Interviewer: What is the target?

Designer: Mitochondrial glutaredoxin-2, a small redox protein that works with glutathione.

Interviewer: And the site?

Designer: It spans several helices, the strand around a cysteine and neighbouring loops, mixing hydrophobic patches with charged side chains.

Interviewer: The target sequence is MASPKAVEVKNLISSDKVVIFSKTYCPYCKLAKEIFDKLKENYTAIELDLRDDGEEIQGILGEITGAKTVPRVFVKGNCLGGGSDVKTLYEKGELKTLVDA

The starting binder, a nanobody, is QVQLVESGGGSVQAGGSLRLSCAASGRTFSERLMAWFRQAPGKERENVAVIFAIGGAPYYAESVKGRFTISRDNAKNTVYLQMNSLKPEDTAVYYCAATKNEYAPFRSESNYAYWGQGTQVTVSS

Folding the sequences together gives this model.
Amino acid sequence: MASPKAVEVKNLISSDKVVIFSKTYCPYCKLAKEIFDKLKENYTAIELDLRDDGEEIQGILGEITGAKTVPRVFVKGNCLGGGSDVKTLYEKGELKTLVDA
Amino acid sequence: QVQLVESGGGSVQAGGSLRLSCAASGRTFSERLMAWFRQAPGKERENVAVIFAIGGAPYYAESVKGRFTISRDNAKNTVYLQMNSLKPEDTAVYYCAATKNEYAPFRSESNYAYWGQGTQVTVSS
């Protein structure tokens, strides 16, 4: 049985078409947001450094995705990875397709 | 542990079709991302198609969109890759792969914990 916090994190993942787990000071988090801005796509950013439970959420992201670094980027509930993964998908022209599919 | 066994590879003329199968062991097959990767001679292994555990449309590399279809049969613990309109550039060893986690990032091969041994596909012109 998943913990209440794990359930909460999975609900956050599914809460918008694009969800970015982020920290306000992180350069790669800013990059990921700018990429979605360039695509004119709305996103929900969850700023872990502004939440009392941020470290617990980050730990659960590590458990369910295999890495707990920020950004952790989700499109339609599917993990794209971090900022470099989003950048690569964007540069290959594949990111818009994933968002629209 | 998870074991993956590919089958269905072979030789075909350009324009032809092949269907690859990947039989998986393990209780949590339905909860894993499953993918096909391929490696042509002298090239890096590349992601070809991904079928997600949590739903949504499968991912396809741009080079195979419209020609390849990935599907899964959870009752048989099997993933398929239907390859139509094959081209010589599709010649490669094709690998079935699975993630450890249902929320693992799908694109990079480093996120796939389990791999088959590969099956050769050769497309002659």
């Amino acid at each position: 049985m998943a913990s209440p916090k794990a359930v909460e994190v999975k609900n956050l993942i599914s809460s918008d078409k694009v969800v970015i787990f982020s920290k306000t000071y992180c350069p790669y988090c800013k990059l990921a947001k700018e990429i979605f801005d360039k695509l004119k796509e709305n996103y929900t950013a969850i700023e872990l450094d502004l939440r009392d439970d941020g470290e617990e959420i980050q730990g659960i992201l590590g458990e369910i995705t295999g890495a707990k670094t920020v950004p952790r980027v989700f499109v339609k509930g599917n993990c794209l990875g971090g900022g470099s993964d989003v950048k690569t998908l964007y540069e290959k022209g594949e990111l818009k397709t994933l968002v629209d599919a | 542990q998870v074991q993956l066994v590919e089958s269905g590879g072979g030789s075909v003329q350009a324009g032809g079709s092949l269907r690859l199968s990947c039989a998986a062991s393990g209780r949590t097959f339905s909860e894993r991302l499953m993918a096909w990767f391929r490696q042509a001679p002298g090239k890096e292994r590349e992601n070809v198609a991904v079928i997600f555990a949590i739903g949504g449309a499968p991912y396809y590399a741009e080079s195979v969109k419209g020609r390849f279809t990935i599907s899964r049969d959870n009752a048989k613990n099997t993933v398929y890759l239907q390859m139509n309109s094959l081209k010589p550039e599709d010649t490669a060893v094709y690998y079935c792969a699975a993630t450890k986690n249902e929320y693992a990032p799908f694109r990079s091969e480093s996120n796939y914990a389990y791999w088959g041994q590969g099956t050769q596909v050769t497309v002659s012109s």

How should I read the results?

Designer: The structures and outcomes all come from prediction, with no binding measured. Numbering runs sequentially along each chain, without an antibody scheme. Each mutant is compared with the parent, the best design so far.

Interviewer: Take this claim: swapping alanine 104 to phenylalanine in CDR3 makes a better binder. Do you agree?

Designer: I disagree; it is predicted to bind far worse. Ala104 only grazes the target's Ile64, Thr65 and Cys79, and the mutant has no reliable placement. A bulky, rigid ring probably doesn't fit there.

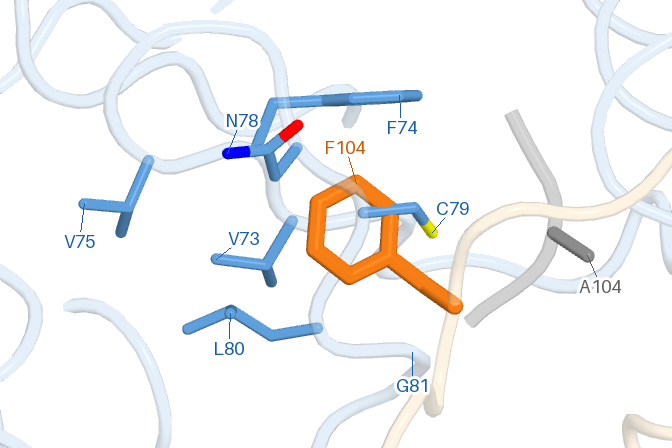
Alanine 104 to phenylalanine, overlaid on the parent's pose near Phe74 and Cys79, with the old side chain gray, the new one orange and target residues blue. Here and below, any dashes link polar atoms that lie close in one sampled model; some don't hold up in repeat predictions, and the text doesn't count them.

Interviewer: Does glutamate 102 to alanine, also in CDR3, strengthen binding?

Designer: Yes, in the prediction, and this mutant becomes the parent. Neither side chain steadily touches the target. Elsewhere, the binder's Ala57 gains contact with the target's Ala101, while the binder's Asn101 loses a hydrogen bond to the backbone of the target's Glu63. Those shifts don't clearly explain the gain.

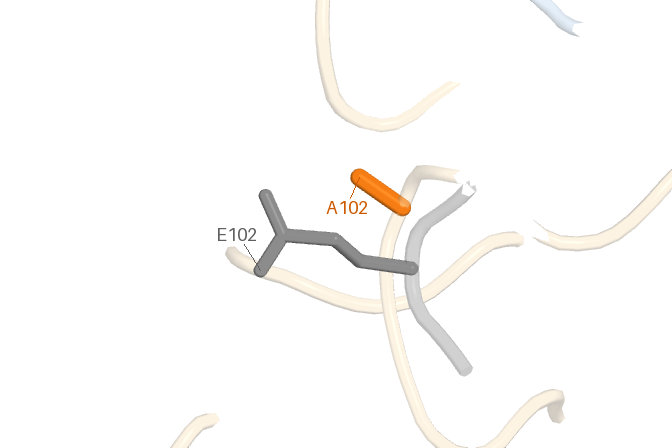
Glutamate 102 to alanine, with no target residue near enough to draw.

Interviewer: What happens with isoleucine 54 to threonine and tyrosine 59 to phenylalanine in CDR2, plus phenylalanine 106 to alanine in CDR3?

Designer: They greatly impair predicted binding, leaving no trustworthy pose. In the parent, Ile54 rests on the target's Gly77, Tyr59 hydrogen-bonds to its Glu94, and Phe106 covers its Leu80, Leu89 and Leu98. The swaps remove hydrophobic surface and a bonding hydroxyl together, so I can't single out a cause.

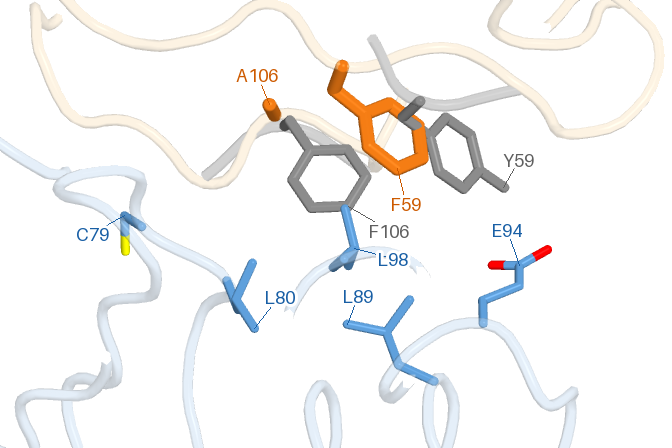
Tyrosine 59 to phenylalanine and phenylalanine 106 to alanine, near the target's Leu80, Leu89, Glu94 and Leu98.

Interviewer: Is tyrosine 103 to leucine in CDR3 likely to hurt?

Designer: Yes, it likely hurts badly. Tyr103 lies against the target's Lys10, Ile13 and Ile64, and with leucine the complex becomes uncertain. Leucine is hydrophobic too, so this patch seems to need more, perhaps tyrosine's reach or flat ring.

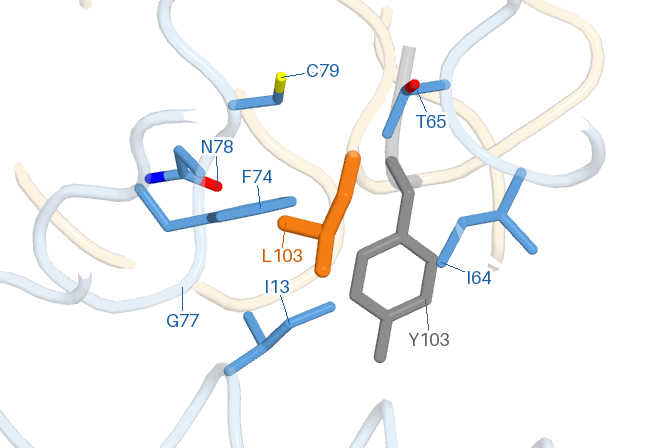
Tyrosine 103 to leucine, overlaid on the parent's pose near the target's Ile13, Ile64 and Phe74.

Interviewer: Should I expect asparagine 111 to histidine in CDR3 to leave binding intact or change it?

Designer: Expect a change for the worse. Asn111 brushes the target's Thr65, whereas histidine hydrogen-bonds to its Asp85. The binder's Asn101 regains contacts, and its Arg107 pairs with the target's Glu94. But the binder's Gly55, Ala57 and Pro105 lose their holds on the target's Asn78, Ala101 and Thr65, respectively. The new bonds apparently don't repay those losses.

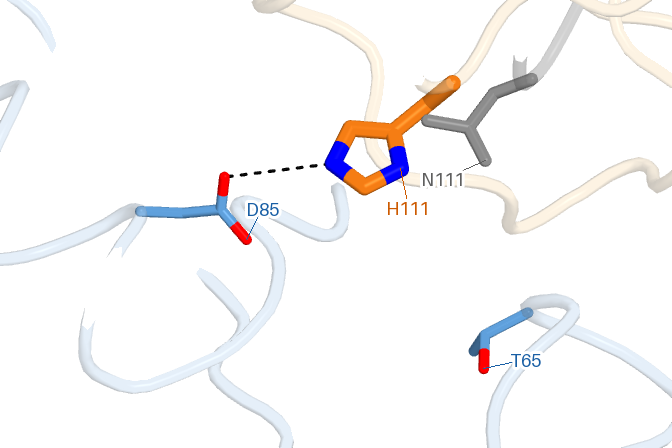
Asparagine 111 to histidine, with the target's Thr65 and Asp85.

Interviewer: Would phenylalanine 52 to histidine in CDR2, with tyrosine 103 to leucine and asparagine 111 to leucine, bind better or worse than the parent?

Designer: Far worse, the model predicts, with no dependable pose. The parent's Phe52 leans on the target's Asn78, while Asn111 contributes little contact. Leucine at 103 is already damaging alone, so this says little about the other swaps.

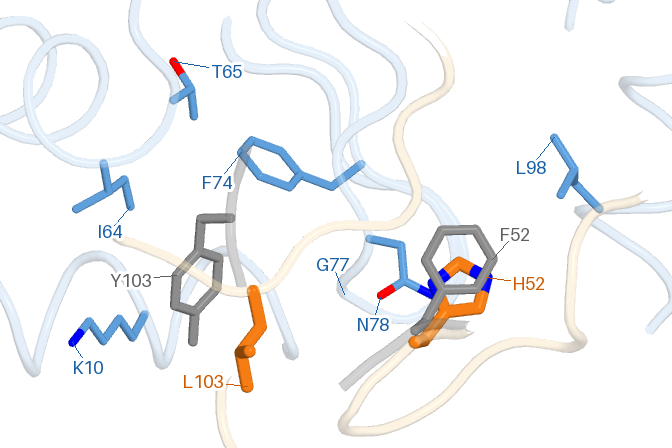
Tyrosine 103 to leucine and phenylalanine 52 to histidine, overlaid on the parent's pose near the target's Lys10, Ile64 and Asn78.

Interviewer: Suppose I claim that phenylalanine 52 to leucine with tyrosine 103 to phenylalanine beats the parent.

Designer: I disagree; predicted binding is much weaker, and the placement is unreliable. One swap removes the ring against the target's Asn78, and the other removes the hydroxyl from the ring beside its Lys10, Ile13 and Ile64. Both sound conservative, yet either or both could be responsible.

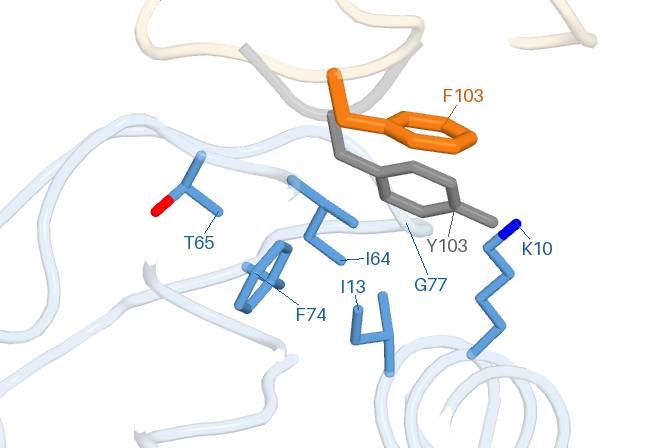
Tyrosine 103 to phenylalanine, overlaid on the parent's pose near the target's Lys10, Ile13 and Ile64.

Interviewer: Does isoleucine 54 to methionine strengthen binding?

Designer: No, predicted binding gets weaker. Ile54 sits against the target's Gly77, but methionine only skims Gly77 and Asn78. The binder's Arg107 gains a salt bridge to the target's Glu94, apparently without compensating. A branched side chain may fit this loop more snugly than a flexible one.

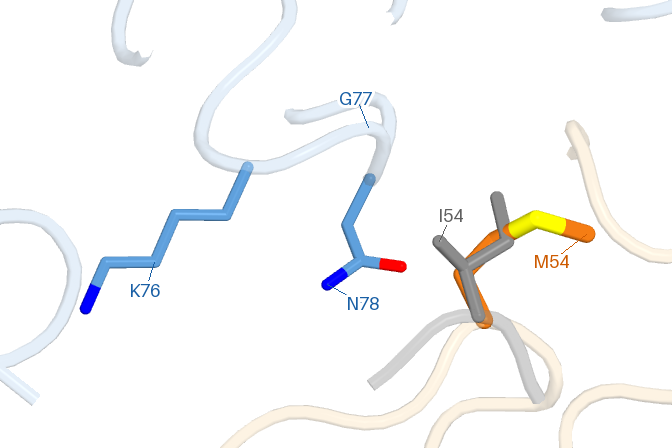
Isoleucine 54 to methionine, beside the target's Lys76, Gly77 and Asn78.

Interviewer: Explain what phenylalanine 52 to asparagine and phenylalanine 106 to glutamine do together.

Designer: They severely impair modelled binding, and no convincing pose emerges. Polar amides replace the rings that meet the target's Asn78 and its leucine cluster. Glutamine seems a poor partner for leucines, though its effect isn't isolated.

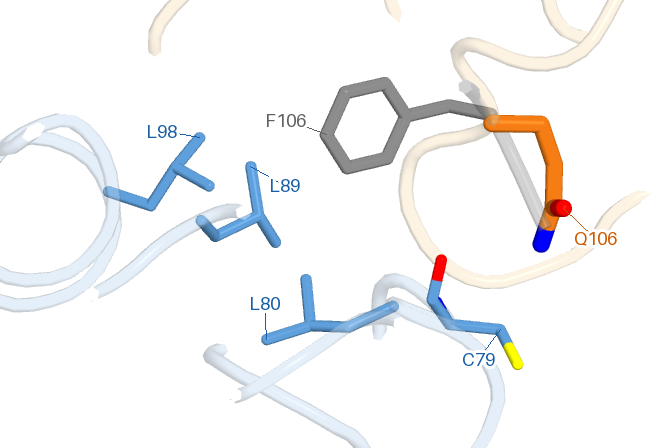
Phenylalanine 106 to glutamine, overlaid on the parent's pose near the target's Leu80, Leu89 and Leu98.

Interviewer: Are tyrosine 103 to arginine, phenylalanine 106 to aspartate and asparagine 111 to threonine likely to hurt?

Designer: Yes, very much, according to the prediction, which can't settle on a complex. Arginine brings positive charge toward the target's Lys10, and aspartate puts a charge among its leucines, where shedding water would be costly. Either may outweigh any change in Asn111's faint contact with the target's Thr65.

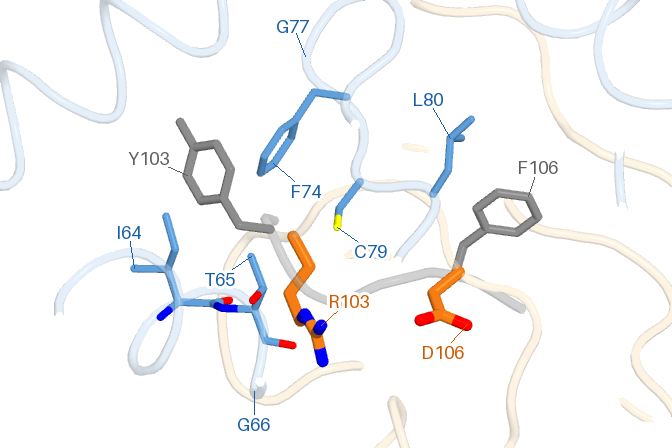
Tyrosine 103 to arginine and phenylalanine 106 to aspartate, overlaid on the parent's pose near the target's Ile64, Phe74 and Leu80.

Interviewer: Should I expect alanine 57 to isoleucine in CDR2, with alanine 104 to threonine, to change binding?

Designer: Expect a change for the better, and both swaps carry forward. Position 57 trades the target's Ala101 for its Lys76, whose long carbon chain can suit isoleucine. Thr104 keeps alanine's light contacts. The hydrogen bond to the target's Asn78 passes from the backbone of the binder's Gly55 to that of Ile54. The contacts hint at Ile57, but neither swap is tested alone.

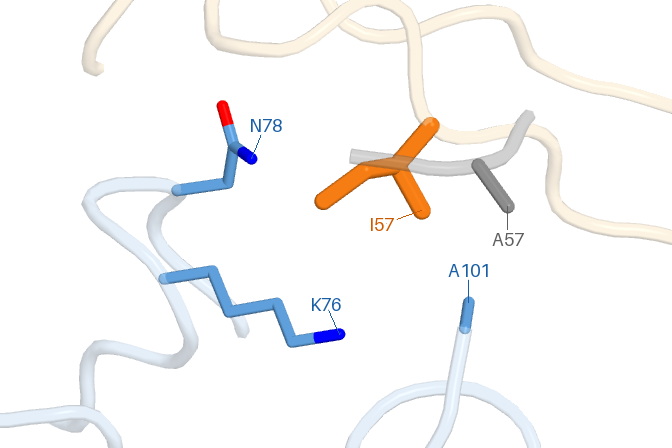
Alanine 57 to isoleucine, with the target's Lys76, Asn78 and Ala101.

Interviewer: Would phenylalanine 52 to arginine, threonine 104 to serine and phenylalanine 106 to tyrosine bind better or worse?

Designer: Far worse in the model, with no credible pose. In this parent, Phe52 and Phe106 both touch the target's Leu98, so the swaps bring a charge and a hydroxyl toward a hydrophobic patch. That seems likelier to matter than trimming the lightly engaged Thr104, but the effects can't be separated.

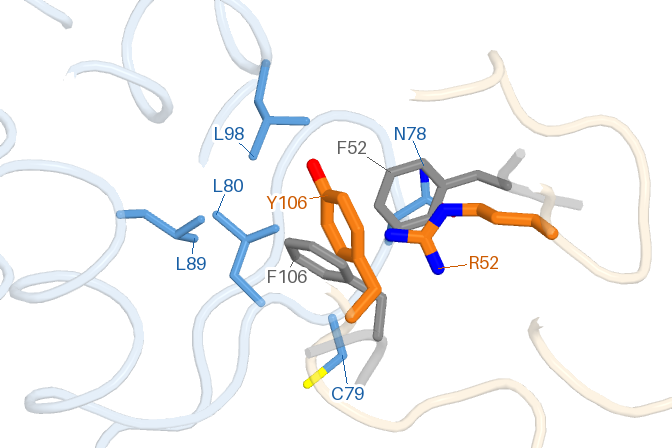
Phenylalanine 106 to tyrosine and phenylalanine 52 to arginine, near the target's Asn78, Leu80, Leu89 and Leu98.

Interviewer: My claim is that arginine 107 to leucine in CDR3 makes a better binder. Agree or disagree?

Designer: I agree; it is predicted to bind better and becomes the parent. Arg107 forms a salt bridge with the target's Asp85 but sits near its positively charged Lys92. Leucine gives up the bridge, removes the like charge and still contacts the target's Thr88 and Leu89. Packing without repulsion seems worth more here than the ion pair.

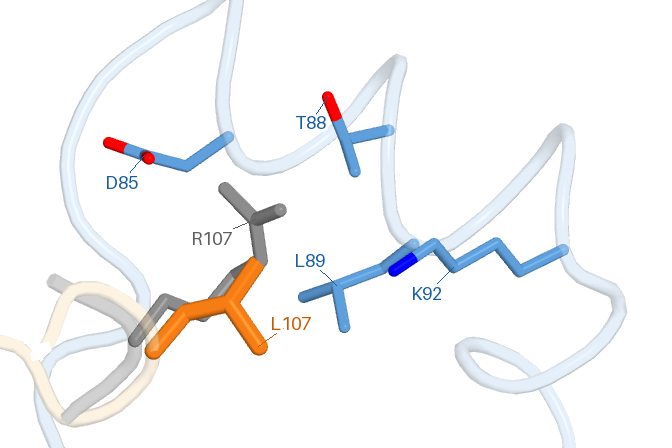
Arginine 107 to leucine, among the target's Asp85, Thr88, Leu89 and Lys92.

Interviewer: Do leucine 33 to asparagine in CDR1, glycine 55 to asparagine in CDR2 and alanine 113 to aspartate in CDR3 strengthen binding?

Designer: Yes, predicted binding strengthens, and all three are kept. Gly55 has no steady contact in the parent, but Asn55 hydrogen-bonds to the target's Lys76 backbone and to its Asn78, while the binder's Ile54 loses its bond to Asn78. Positions 33 and 113 make no lasting target contact before or after. Asn55 is the plausible contributor, though it isn't isolated.

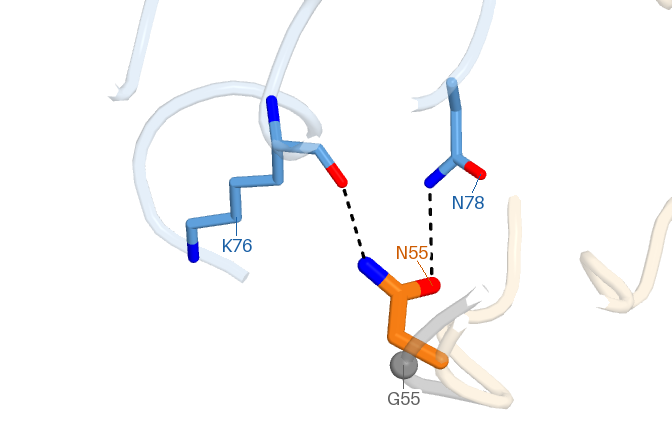
Glycine 55 to asparagine, with the target's Lys76 and Asn78.

Interviewer: Explain what phenylalanine 106 to valine and leucine 107 to aspartate do.

Designer: They sharply impair predicted binding. Valine loses the target's leucine cluster, and aspartate exchanges contact with the target's Thr88 and Leu89 for a like charge near its Asp85. The binder's Phe52 also leaves the target's Leu98, and the framework's Glu62 and Lys65 lose hydrogen bonds to the target's Glu94 and Thr97. This CDR3 pair may steady the wider interface.

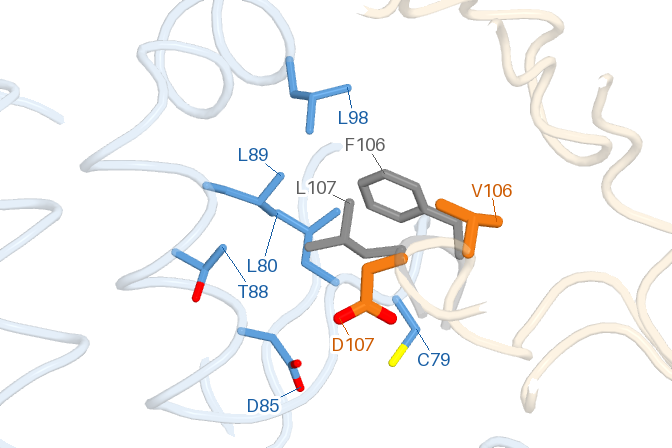
Leucine 107 to aspartate and phenylalanine 106 to valine, near the target's Leu80, Asp85, Leu89 and Leu98.

Interviewer: Is threonine 104 to glutamate likely to hurt?

Designer: No, the predicted interaction stays about the same, so the parent stays. Glutamate grazes the same target residues, Ile64, Thr65 and Cys79, plus Gly66. Its flexible chain can presumably find room that phenylalanine's ring cannot.

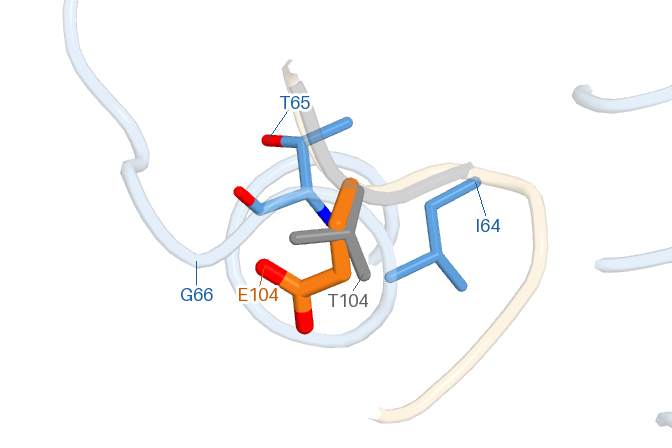
Threonine 104 to glutamate, beside the target's Ile64, Thr65 and Gly66.

Interviewer: Should I expect proline 105 to valine, phenylalanine 106 to asparagine and leucine 107 to methionine to leave binding intact?

Designer: Expect it to get far worse, with no reliable pose. Pro105 nestles against the target's Thr65, Cys79 and Gly81, and probably stiffens CDR3. Replacing it along with both hydrophobic neighbours disturbs a continuous contact surface, so no single swap takes the blame.

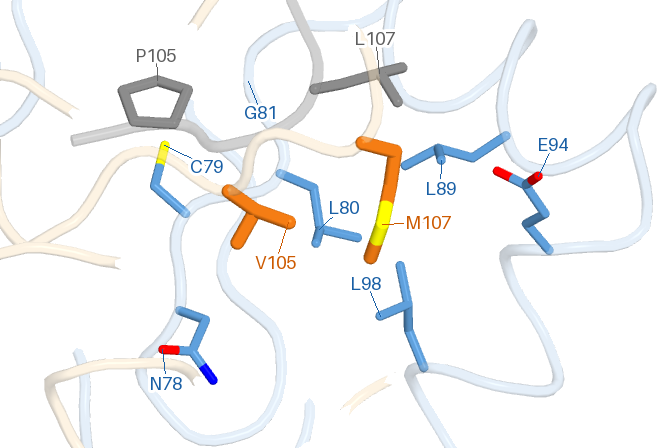
Proline 105 to valine and leucine 107 to methionine, near the target's Cys79, Gly81 and Leu89.

Interviewer: Which design is best overall?

Designer: The parent carrying Asn33, Asn55, Ile57, Ala102, Thr104, Leu107 and Asp113. It is predicted to bind far better than the start, with a confidently modelled interface.

Its sequence is QVQLVESGGGSVQAGGSLRLSCAASGRTFSERNMAWFRQAPGKERENVAVIFAINGIPYYAESVKGRFTISRDNAKNTVYLQMNSLKPEDTAVYYCAATKNAYTPFLSESNYDYWGQGTQVTVSS

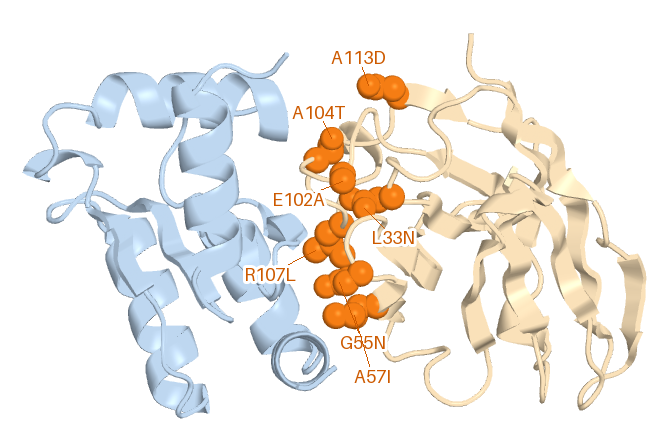
The final complex, with the target pale blue, the binder pale orange and side chains that differ from the start as orange spheres.

Interviewer: What does this target want from a binder?

Designer: The predictions favor a largely hydrophobic CDR3: Tyr103 on the target's Lys10, Ile13 and Ile64, Pro105 by its Cys79, Phe106 over its leucine cluster, and Leu107 on its Thr88 and Leu89. In CDR2 they favor Phe52 and Ile54, with Asn55 and Ile57 engaging the target's loop around Lys76. Tyr59 and the framework add hydrogen bonds to the target's Glu94 and Thr97.

They disfavor leucine at 103, a large ring at 104, methionine at 54 and histidine at 111. Charge at 107 looks unhelpful, with the target's Asp85 and Lys92 both nearby. Every mutant replacing Phe52 or Phe106 fares far worse, though always alongside other swaps, so the predictions favor keeping both rings.